# Fitting a helical minibinder to a terpene synthase

A tryptophan set in a loop, directly after a proline, is the most distinctive residue of this site, which is otherwise built mainly from helices. The target is a terpene synthase from Streptosporangiales, or possibly one domain of it, and the binder is a 69-residue miniprotein that meets it with two helices.

Target sequence: MSRSPPRWRRTPGRREPARTGSGSPAATSDGEPGEAYALGRTCALAAECGRDLRRCAQMYGVLFPPAAFDAALYNTLTLGTAFSAPWATADRLKVVNRASLWVLAVDRLVDHTATTREQVNRLTRECLSVAEGAVPRSAVTRFLADLRDERATVKEFDGLRWLWRDQLTRMLAGMAQAWVWRDTHAGPTLDRYLDNADSRGSCFVDLSHWIYTGDDWTKAHLNNYAPSAGMHSAICICSVTWRRIGET

Starting binder sequence: MTEFERLKEELKELMDEYFAEMAEYEKEIRSSSDDDEKEEIKAEAQEYTLQFLLELHRLTLKIEEVKKR

Modelled complex:
């Protein structure tokens, strides 16, 4: 069970917090608020995002049983989103948080609920069909259709629909591959596991966010999209892992 | 390699390390038959996740600063 500590936990000089330091409660005397104020604002942003996300989950309640989607999961997702984009408004972040919540629902259907490969394949086909415009016939596809329709209000979406669909396909394929590995008990090597992770093979969550917000997405799409996972996809994947641990 | 490209590689490395560690936590939880032990492992994983989110935050600020150039 020997594990090397992550290199970011081994940062020199952070071994012990100051226990009896001269930390003043009021570190700054005037002018711009200090770091504590900025962190507090970011926490308030996360809380506002959490209220919206809980309301969203209630709209599709069959997908989000409280035992599997508890407060820790919602907090982890919304804190991650807010701390990765503290300059954003809650209205802007709800788009990415809701896309992430949908991904969590799909992951649970594959990871926890599906008992046959045909169930996984059918879920995949239904989701991709809806992404192409089909009428949804289930709670999970109705949620996806709502995500689709949100992006369709942006005039650039017609030109980006193929990429949005491609990234969705990659994500669903990764989930299906993970199901096969679990079902056959033939666990992947670390390299294969990492290659299958949503963050490298799919930027679905980040693309969903960028299409809707228009946050310099043209530049990010053309120059920076393909080589790496975006920050929001990373946060969504963190939340997937946390949900899986919670239901173990 | 540009500073922006290096920061994106740093992000990939940070994510890869997190996923590997969380996979190990999941294995430990699944192999435990003791509920108290499971809760201790989950608490450790939660603390690790909070530290990861702080590092992700710091990296996000660096990436955003470089994008403004």
């Amino acid at each position: 069970m020997s594990r090397s500590p992550p290199r970011w936990r081994r940062t020199p000089g952070r071994r012990e917090p100051a226990r009896t330091g001269s930390g003043s409660p009021a570190a700054t005397s005037d002018g711009e608020p200090g770091e504590a104020y900025a962190l507090g604002r970011t926490c308030a942003l996360a809380a506002e995002c959490g209220r919206d996300l809980r309301r969203c989950a209630q709209m599709y309640g069959v997908l989000f049983p409280p035992a599997a989607f508890d407060a820790a999961l919602y907090n982890t997702l919304t804190l991650g989103t807010a701390f990765s984009a503290p300059w954003a408004t809650a209205d802007r972040l709800k788009v990415v948080n809701r896309a992430s919540l949908w991904v969590l629902a799909v992951d649970r259907l594959v990871d926890h609920t599906a008992t046959t490969r045909e169930q996984v394949n059918r879920l995949t086909r239904e989701c991709l069909s809806v992404a192409e415009g089909a009428v949804p016939r289930s709670a999970v596809t109705r949620f996806l259709a709502d995500l689709r329709d949100e992006r369709a209000t942006v005039k650039e979406f017609d030109g980006l629909r193929w990429l949005w669909r491609d990234q969705l396909t990659r994500m669903l394929a990764g989930m299906a591959q993970a199901w096969v590995w679990r079902d056959t008990h033939a666990g992947p090597t670390l390299d294969r596991y990492l290659d299958n992770a949503d963050s490298r093979g799919s930027c679905f969550v980040d693309l969903s966010h960028w299409i809707y917000t228009g946050d310099d997405w043209t530049k990010a799409h053309l120059n920076n999209y393909a080589p790496s996972a975006g920050m929001h996809s990373a946060i969504c994947i963190c939340s997937v892992t946390w949900r899986r641990i919670g239901e173990t | 390699m540009t500073e922006f490209e290096r920061l994106k590689e740093e992000l990939k490395e940070l994510m890869d390390e997190y996923f590997a560690e969380m996979a190990e936590y999941e294995k430990e939880i699944r192999s435990s038959s003791d509920d108290d032990e499971k809760e201790e492992i989950k608490a450790e994983a939660q603390e690790y996740t909070l530290q990861f989110l702080l590092e992700l935050h710091r990296l996000t600020l660096k990436i955003e600063e470089v994008k403004k150039r």

All structures and binding effects described here are computed, not measured. Each candidate mutates the best binder so far, called the incumbent, and is compared with it.

## 1. Thr60Tyr

Thr60, on the binder's second helix, rests against the target's Ser84, Trp87 and Met231. With tyrosine in its place, the candidate is predicted to bind less strongly than the incumbent, which is still the starting design. No reliable bound arrangement emerges. A rigid aromatic ring may be hard to fit where a compact side chain sat.

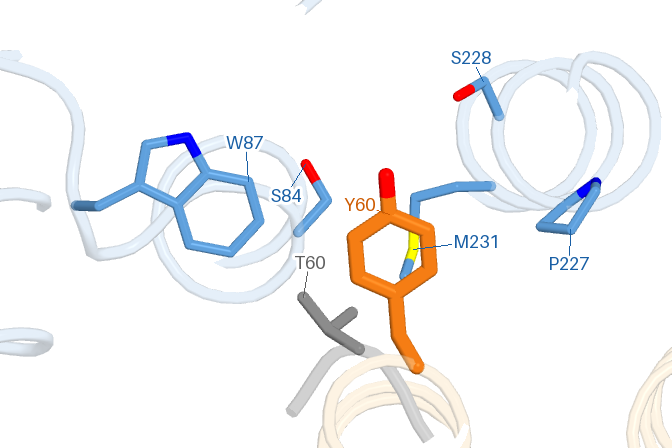
Thr60Tyr near the target's Ser84, Trp87 and Met231, with the old side chain gray, the new one orange and target residues blue. Here and below, any dashes link polar atoms that lie close in one sampled model; some don't hold up in repeat predictions, and the text doesn't count them.

## 2. His57Phe

His57, a turn earlier on the same helix, touches the target's Phe83 and Pro86 and hydrogen bonds to the Phe83 backbone. Relative to the incumbent, His57Phe weakens the predicted association, and the binder's placement becomes uncertain. Phenylalanine keeps a ring but has no polar side-chain atoms, which suggests that hydrogen bonding matters here.

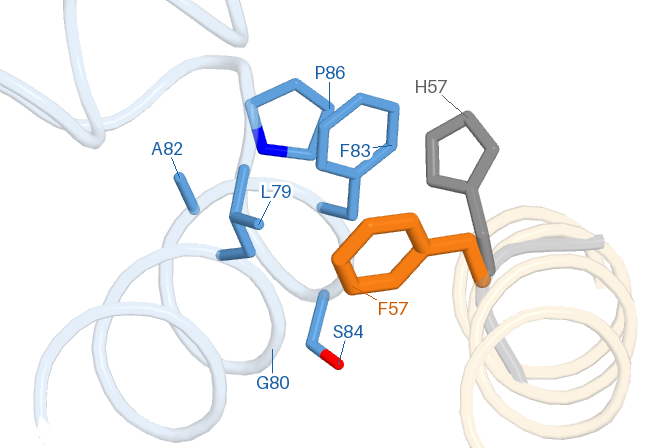
His57Phe, overlaid on the earlier pose, beside the target's Phe83, Ser84 and Pro86.

## 3. Phe52Ile

Phe52, also on the second helix, lies against the target's Trp8 and Cys238. The computed effect of Phe52Ile is reduced engagement, with no well-defined complex. Isoleucine is still hydrophobic, but it probably cannot replace the reach and flat face of the ring.

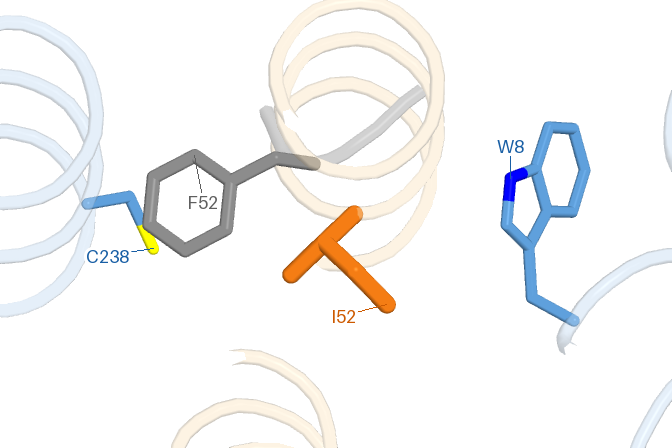
Phe52Ile with the target's Trp8 and Cys238.

## 4. Glu17Val + Phe19Lys

On the binder's first helix, Glu17 hydrogen bonds to the target's Trp8, while Phe19 covers its Leu194, Ala197 and Ile237. The double mutant is expected to bind more weakly than the incumbent, and its pose is unresolved. Valine gives up a hydrogen bond and lysine brings a charge to a nonpolar patch. Either could be responsible.

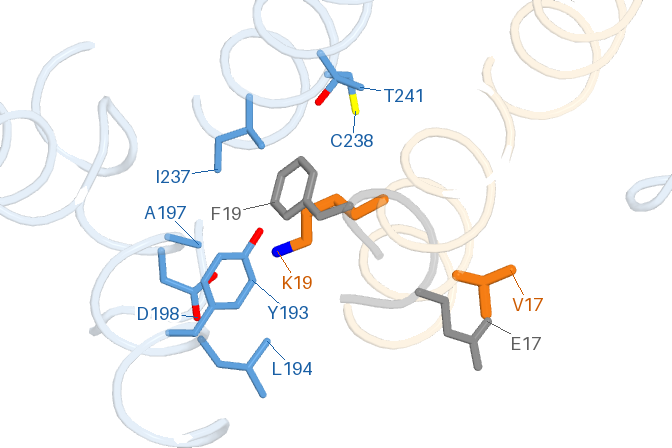
Glu17Val + Phe19Lys, with target residues including Leu194, Ala197 and Ile237.

## 5. Leu11Ile + Arg30Lys

Toward opposite ends of the first helix, Leu11 meets the target's Met231 and Arg30 meets its Thr248. Together these mutations loosen the modelled association, leaving no dependable pose. Both preserve chemical class while changing shape, and the contacts do not reveal which one matters.

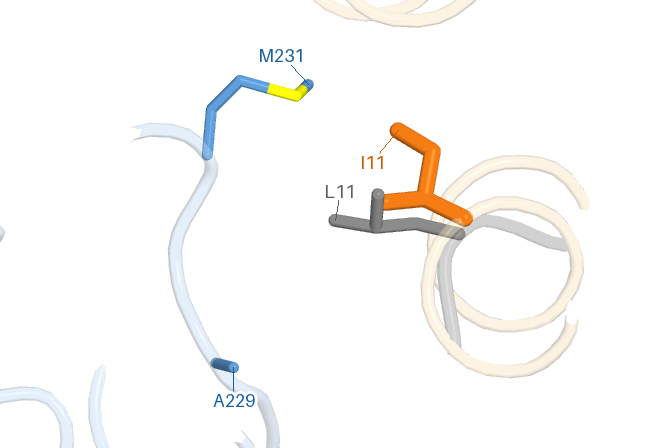
Leu11Ile, overlaid on the earlier pose, near the target's Ala229 and Met231.

## 6. Glu64Lys

Glu64, late in the second helix, leans on the target's loop tryptophan, Trp87. Reversing its charge reduces predicted engagement, and the binder cannot be placed with confidence. Lysine often sits well against an aromatic ring, so this contact alone does not explain the loss.

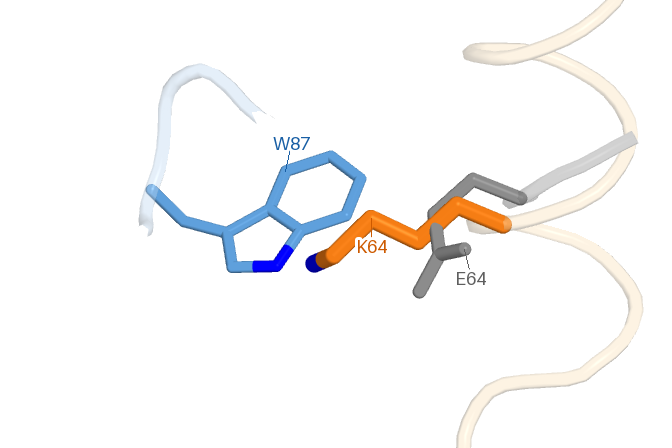
Glu64Lys beside the target's Trp87.

## 7. Leu53Val

Leu53, in the middle of the second helix, lies over the target's Gly80. The valine variant is predicted to bind less strongly than the incumbent and finds no settled position. A glycine leaves room on the surface of a helix, and the shorter valine presumably fills less of it.

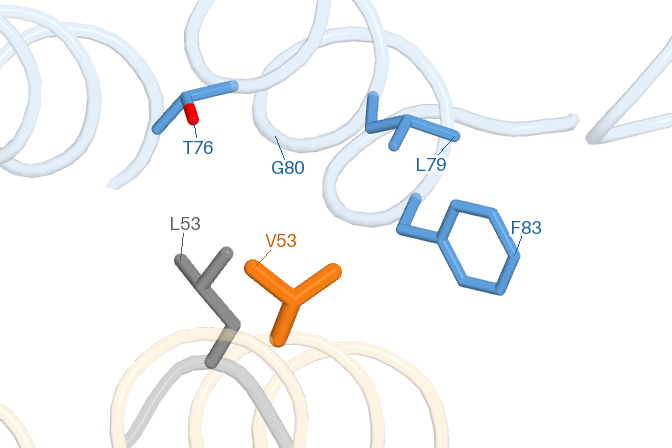
Leu53Val facing the target's Thr76, Leu79, Gly80 and Phe83.

## 8. Glu55Trp

Glu55, on the second helix, touches the target's Trp8. Relative to the incumbent, Glu55Trp weakens the computed association, again without a trustworthy pose. Two tryptophans can stack in principle, but the bulky new ring may lack a suitable orientation. The starting design remains the incumbent.

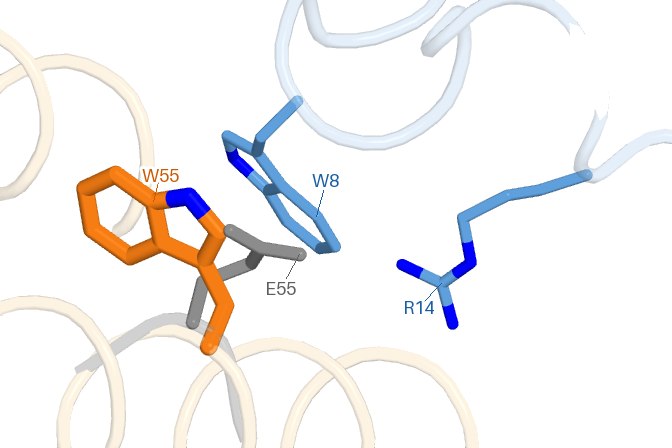
Glu55Trp, overlaid on the earlier pose, near the target's Trp8 and Arg14.

## 9. Leu53Phe

This candidate gives the leucine over the target's Gly80 an aromatic replacement. The effect on predicted engagement is a large improvement, and Leu53Phe is carried forward.

The ring spans the target's Thr76, Leu79, Gly80 and Phe83. Set beside the valine result, this suggests a hollow above the glycine that rewards a broad hydrophobic side chain.

The whole binder also shifts. Its Met15 reaches the target's Met231, its Tyr18 hydrogen bonds to Trp242, and its Glu26 meets Ile245. In exchange, binder Phe52 leaves the target's Cys238, Thr60 leaves Met231, and His57 loses its bond to the Phe83 backbone. Some of the gain may therefore come from reseating both helices.

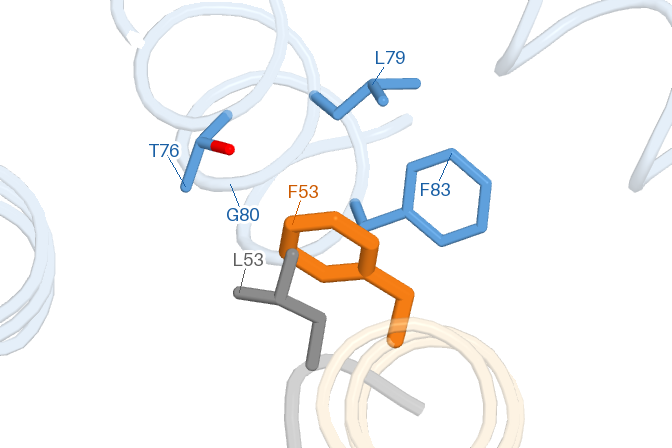
Leu53Phe with the target's Thr76, Leu79, Gly80 and Phe83.

## 10. His57Arg

In the incumbent's new pose, His57 sits among the target's Ala38, Leu39, Thr42, Phe83 and Pro86, hydrogen bonding to Thr42. The arginine variant is predicted to bind more strongly and becomes the incumbent.

Arg57 keeps the bond to Thr42 and adds one to the backbone of the target's Ala38, while still lying along its Leu39, Phe83 and Pro86. A long stem with a hydrogen-bonding tip seems to suit this mixed surface, consistent with the earlier loss from phenylalanine. The pose moves again: binder Thr60 bonds to the backbone of the target's Ser84 and regains Met231, Leu61 reaches Trp87, and Leu11 slips off Met231.

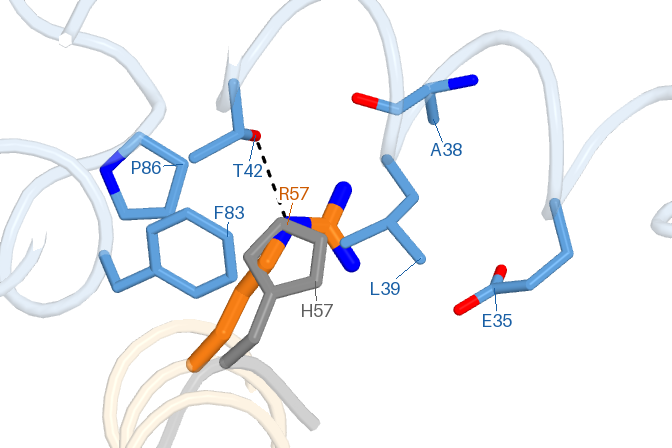
His57Arg among the target's Ala38, Leu39, Thr42, Phe83 and Pro86.

## 11. Thr60Arg

Thr60 now hydrogen bonds to the backbone of the target's Phe83 and Ser84 and touches its Ser84, Trp87 and Met231. Thr60Arg leaves the modelled association essentially unaltered, so threonine stays.

Arginine keeps the same packing partners and the Ser84 bond, but not the bond to Phe83. Size alone is thus unlikely to explain the tyrosine result. A flexible chain may adapt where a ring cannot, although the two were tried on different incumbents.

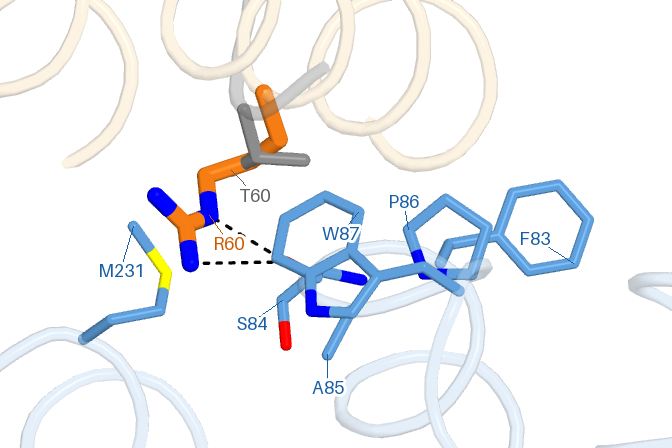
Thr60Arg beside the target's Phe83, Ser84, Trp87 and Met231.

## 12. Glu28Asp + Glu64Lys

Glu28, on the first helix, only grazes the target's Ser2 and Arg3, and Glu64 still rests on its Trp87. The computed effect of the pair is reduced engagement, and neither mutation is kept.

Asp28 forms a salt bridge with the target's Arg3, and Lys64 stays against Trp87, so the contacts offer no clear cause. Glu64Lys was unfavorable alone and is the likelier suspect. A new salt bridge evidently does not guarantee a better candidate.

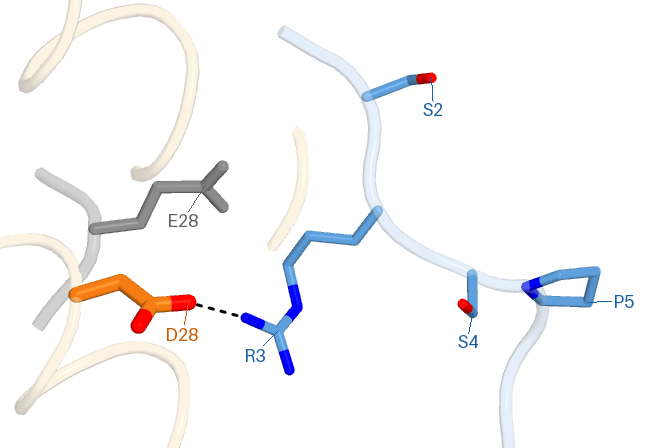
Glu28Asp near the target's Ser2, Arg3, Ser4 and Pro5.

## 13. Leu54Ile

Leu54, next to the binder's Phe53, meets the target's Leu39. With isoleucine here, the candidate is predicted to bind far less strongly than the incumbent.

Ile54 touches the target's Phe83 as well as Leu39, but the binder is displaced. Its Leu56 comes off Phe83, and its Ile29 and Lys42 come off Ile245. Binder Gln46 gains contact with the target's Ala72, while Asp16 ends up near the like-charged Asp191. Moving the side chain's branch closer to the backbone may be enough to upset the fit of the entire helix.

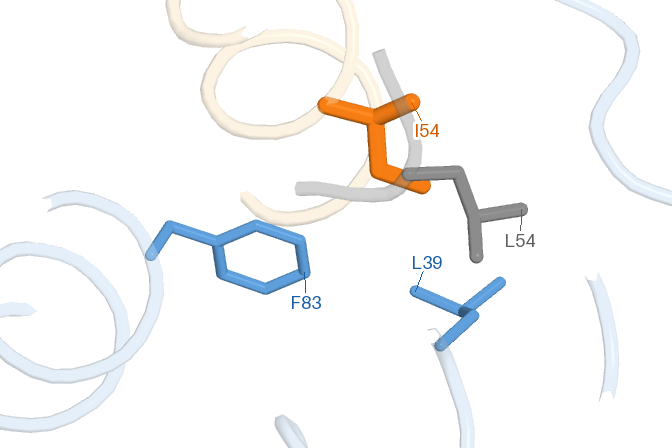
Leu54Ile with the target's Leu39 and Phe83.

## 14. Phe19Met + Ala20Ile

On the first helix, Phe19 by now touches the target's Ile237, and Ala20 has no consistent partner. Relative to the incumbent, this pair strengthens the predicted association, and both mutations are carried forward.

Met19 settles on the target's Ala234, and Ile20 reaches its Leu194. Binder Leu11 also returns to the target's Met231, and Glu17 forms a salt bridge with Arg7. The two nonpolar side chains plausibly cover this patch better together, but neither is tested alone, so the credit cannot be divided.

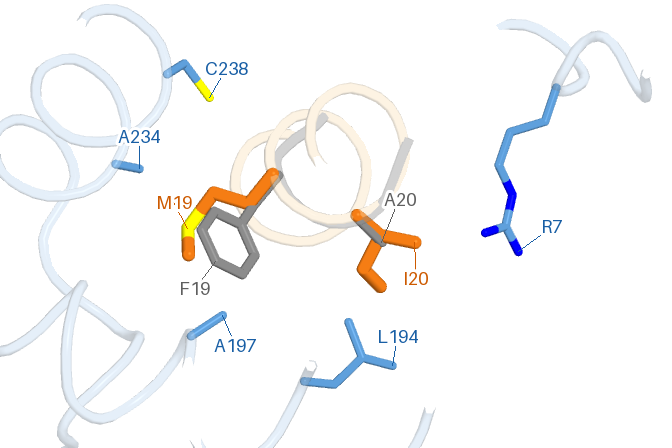
Phe19Met + Ala20Ile, with the old binder overlaid on the new pose, near the target's Arg7, Leu194 and Ala234.

## 15. Glu44Gly + Glu64Asn

On the second helix, Glu44 makes no lasting contact with the target, whereas Glu64 lies on its Trp87. Computed engagement with both mutations is comparable to the incumbent's, and they are not adopted.

Gly44 remains out of contact, Asn64 keeps Trp87, and binder Lys67 picks up the target's Asp216. Position 64 seems to accept a neutral polar residue more readily than lysine, though the paired mutation makes this tentative.

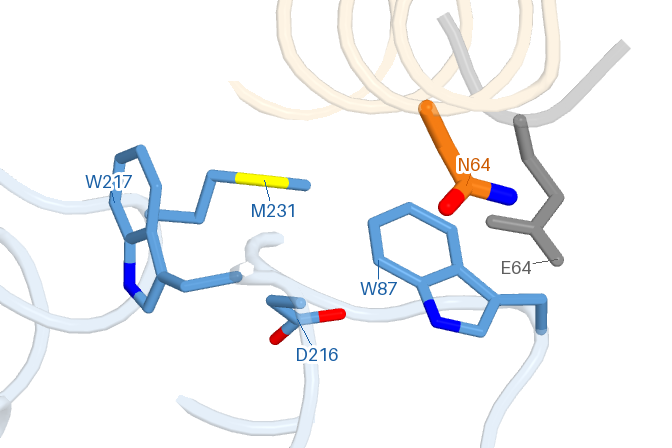
Glu64Asn near the target's Trp87, Asp216 and Trp217.

## 16. Leu61Phe

Leu61, on the second helix, nestles against the target's loop residues Pro86 and Trp87. The phenylalanine variant is expected to bind much more weakly than the incumbent, and no credible pose survives. The ring probably crowds a loop that leucine already fits. Unlike position 53, this position seems to have no spare room.

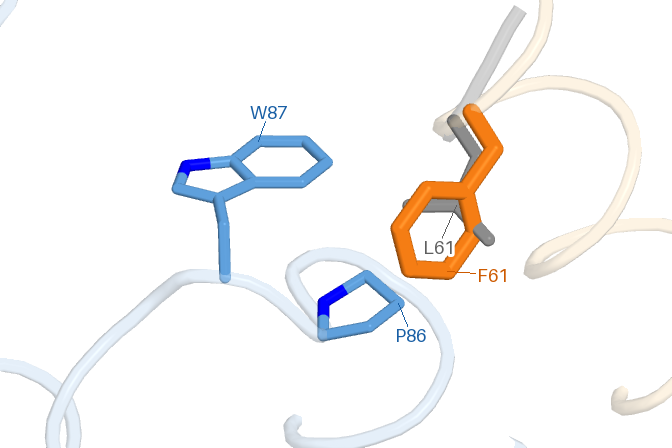
Leu61Phe, overlaid on the earlier pose, against the target's Pro86 and Trp87.

## 17. Leu54Phe

Here phenylalanine replaces the leucine that touches the target's Leu39. Relative to the incumbent, the mutation greatly weakens the predicted association.

Phe54 trades Leu39 for the target's Phe83, and the pose shifts. Binder Arg57 loses its bond to the target's Ala38 backbone, Leu56 leaves Phe83, and Leu11 leaves Met231. New polar links from binder Tyr25 and Glu44 to the target's Arg9 do not compensate. Both replacements for Leu54 approach Phe83 and dislodge Leu56 from it, suggesting that leucine's exact shape matters.

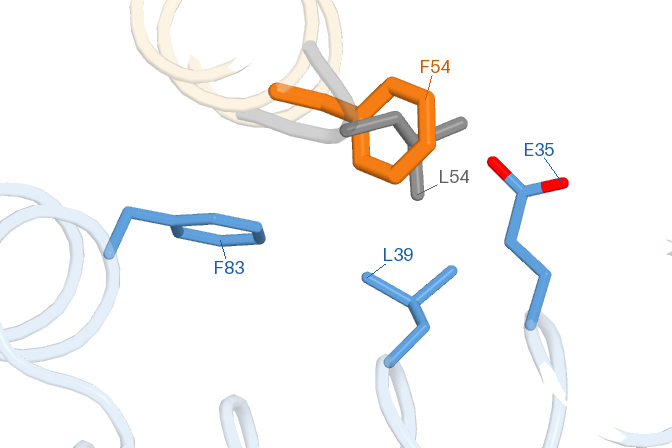
Leu54Phe near the target's Glu35, Leu39 and Phe83.

## What the target asks of a binder

The best design is candidate 14, carrying Phe19Met + Ala20Ile + Leu53Phe + His57Arg. It is predicted to bind far better than the starting design, with a confidently modelled interface.

Final binder sequence: MTEFERLKEELKELMDEYMIEMAEYEKEIRSSSDDDEKEEIKAEAQEYTLQFFLELRRLTLKIEEVKKR

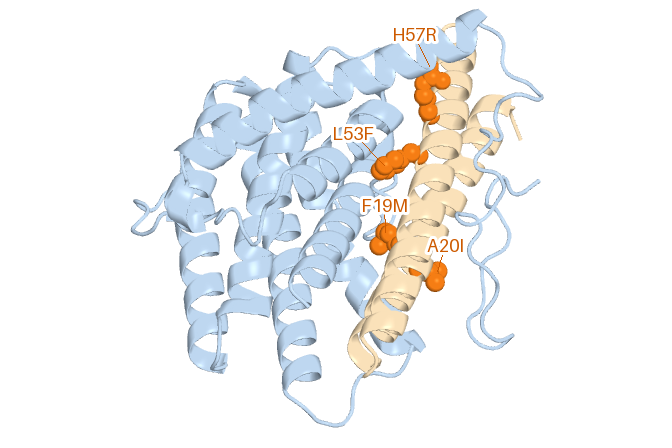
The final complex, with the target pale blue, the binder pale orange and the side chains that differ from the start as orange spheres.

The predictions favor a second helix fitted closely around the target's Phe83. Binder position 53 does best with an aromatic ring over the target's Gly80, and position 57 with a long hydrogen-bond donor reaching its Ala38 and Thr42. Leucine is preferred at position 54, against the target's Leu39, and at 61, against its Pro86 and Trp87. Threonine suffices at 60, where it bonds to the target's backbone.

On the first helix, the predictions favor nonpolar coverage, with Met19 and Ile20 together on the target's Ala234 and Leu194. Binder Leu11 and Met15 rest on the target's Met231, and Glu17 pairs with its Arg7.

They disfavor shrinking positions 52 or 53, placing large nonpolar rings at 54, 55, 57 or 61, tyrosine at 60, isoleucine at 54, and lysine at 64. In these models, added bulk helps where the target appears to leave room, and an extra contact is worth little if it unseats the rest of the binder.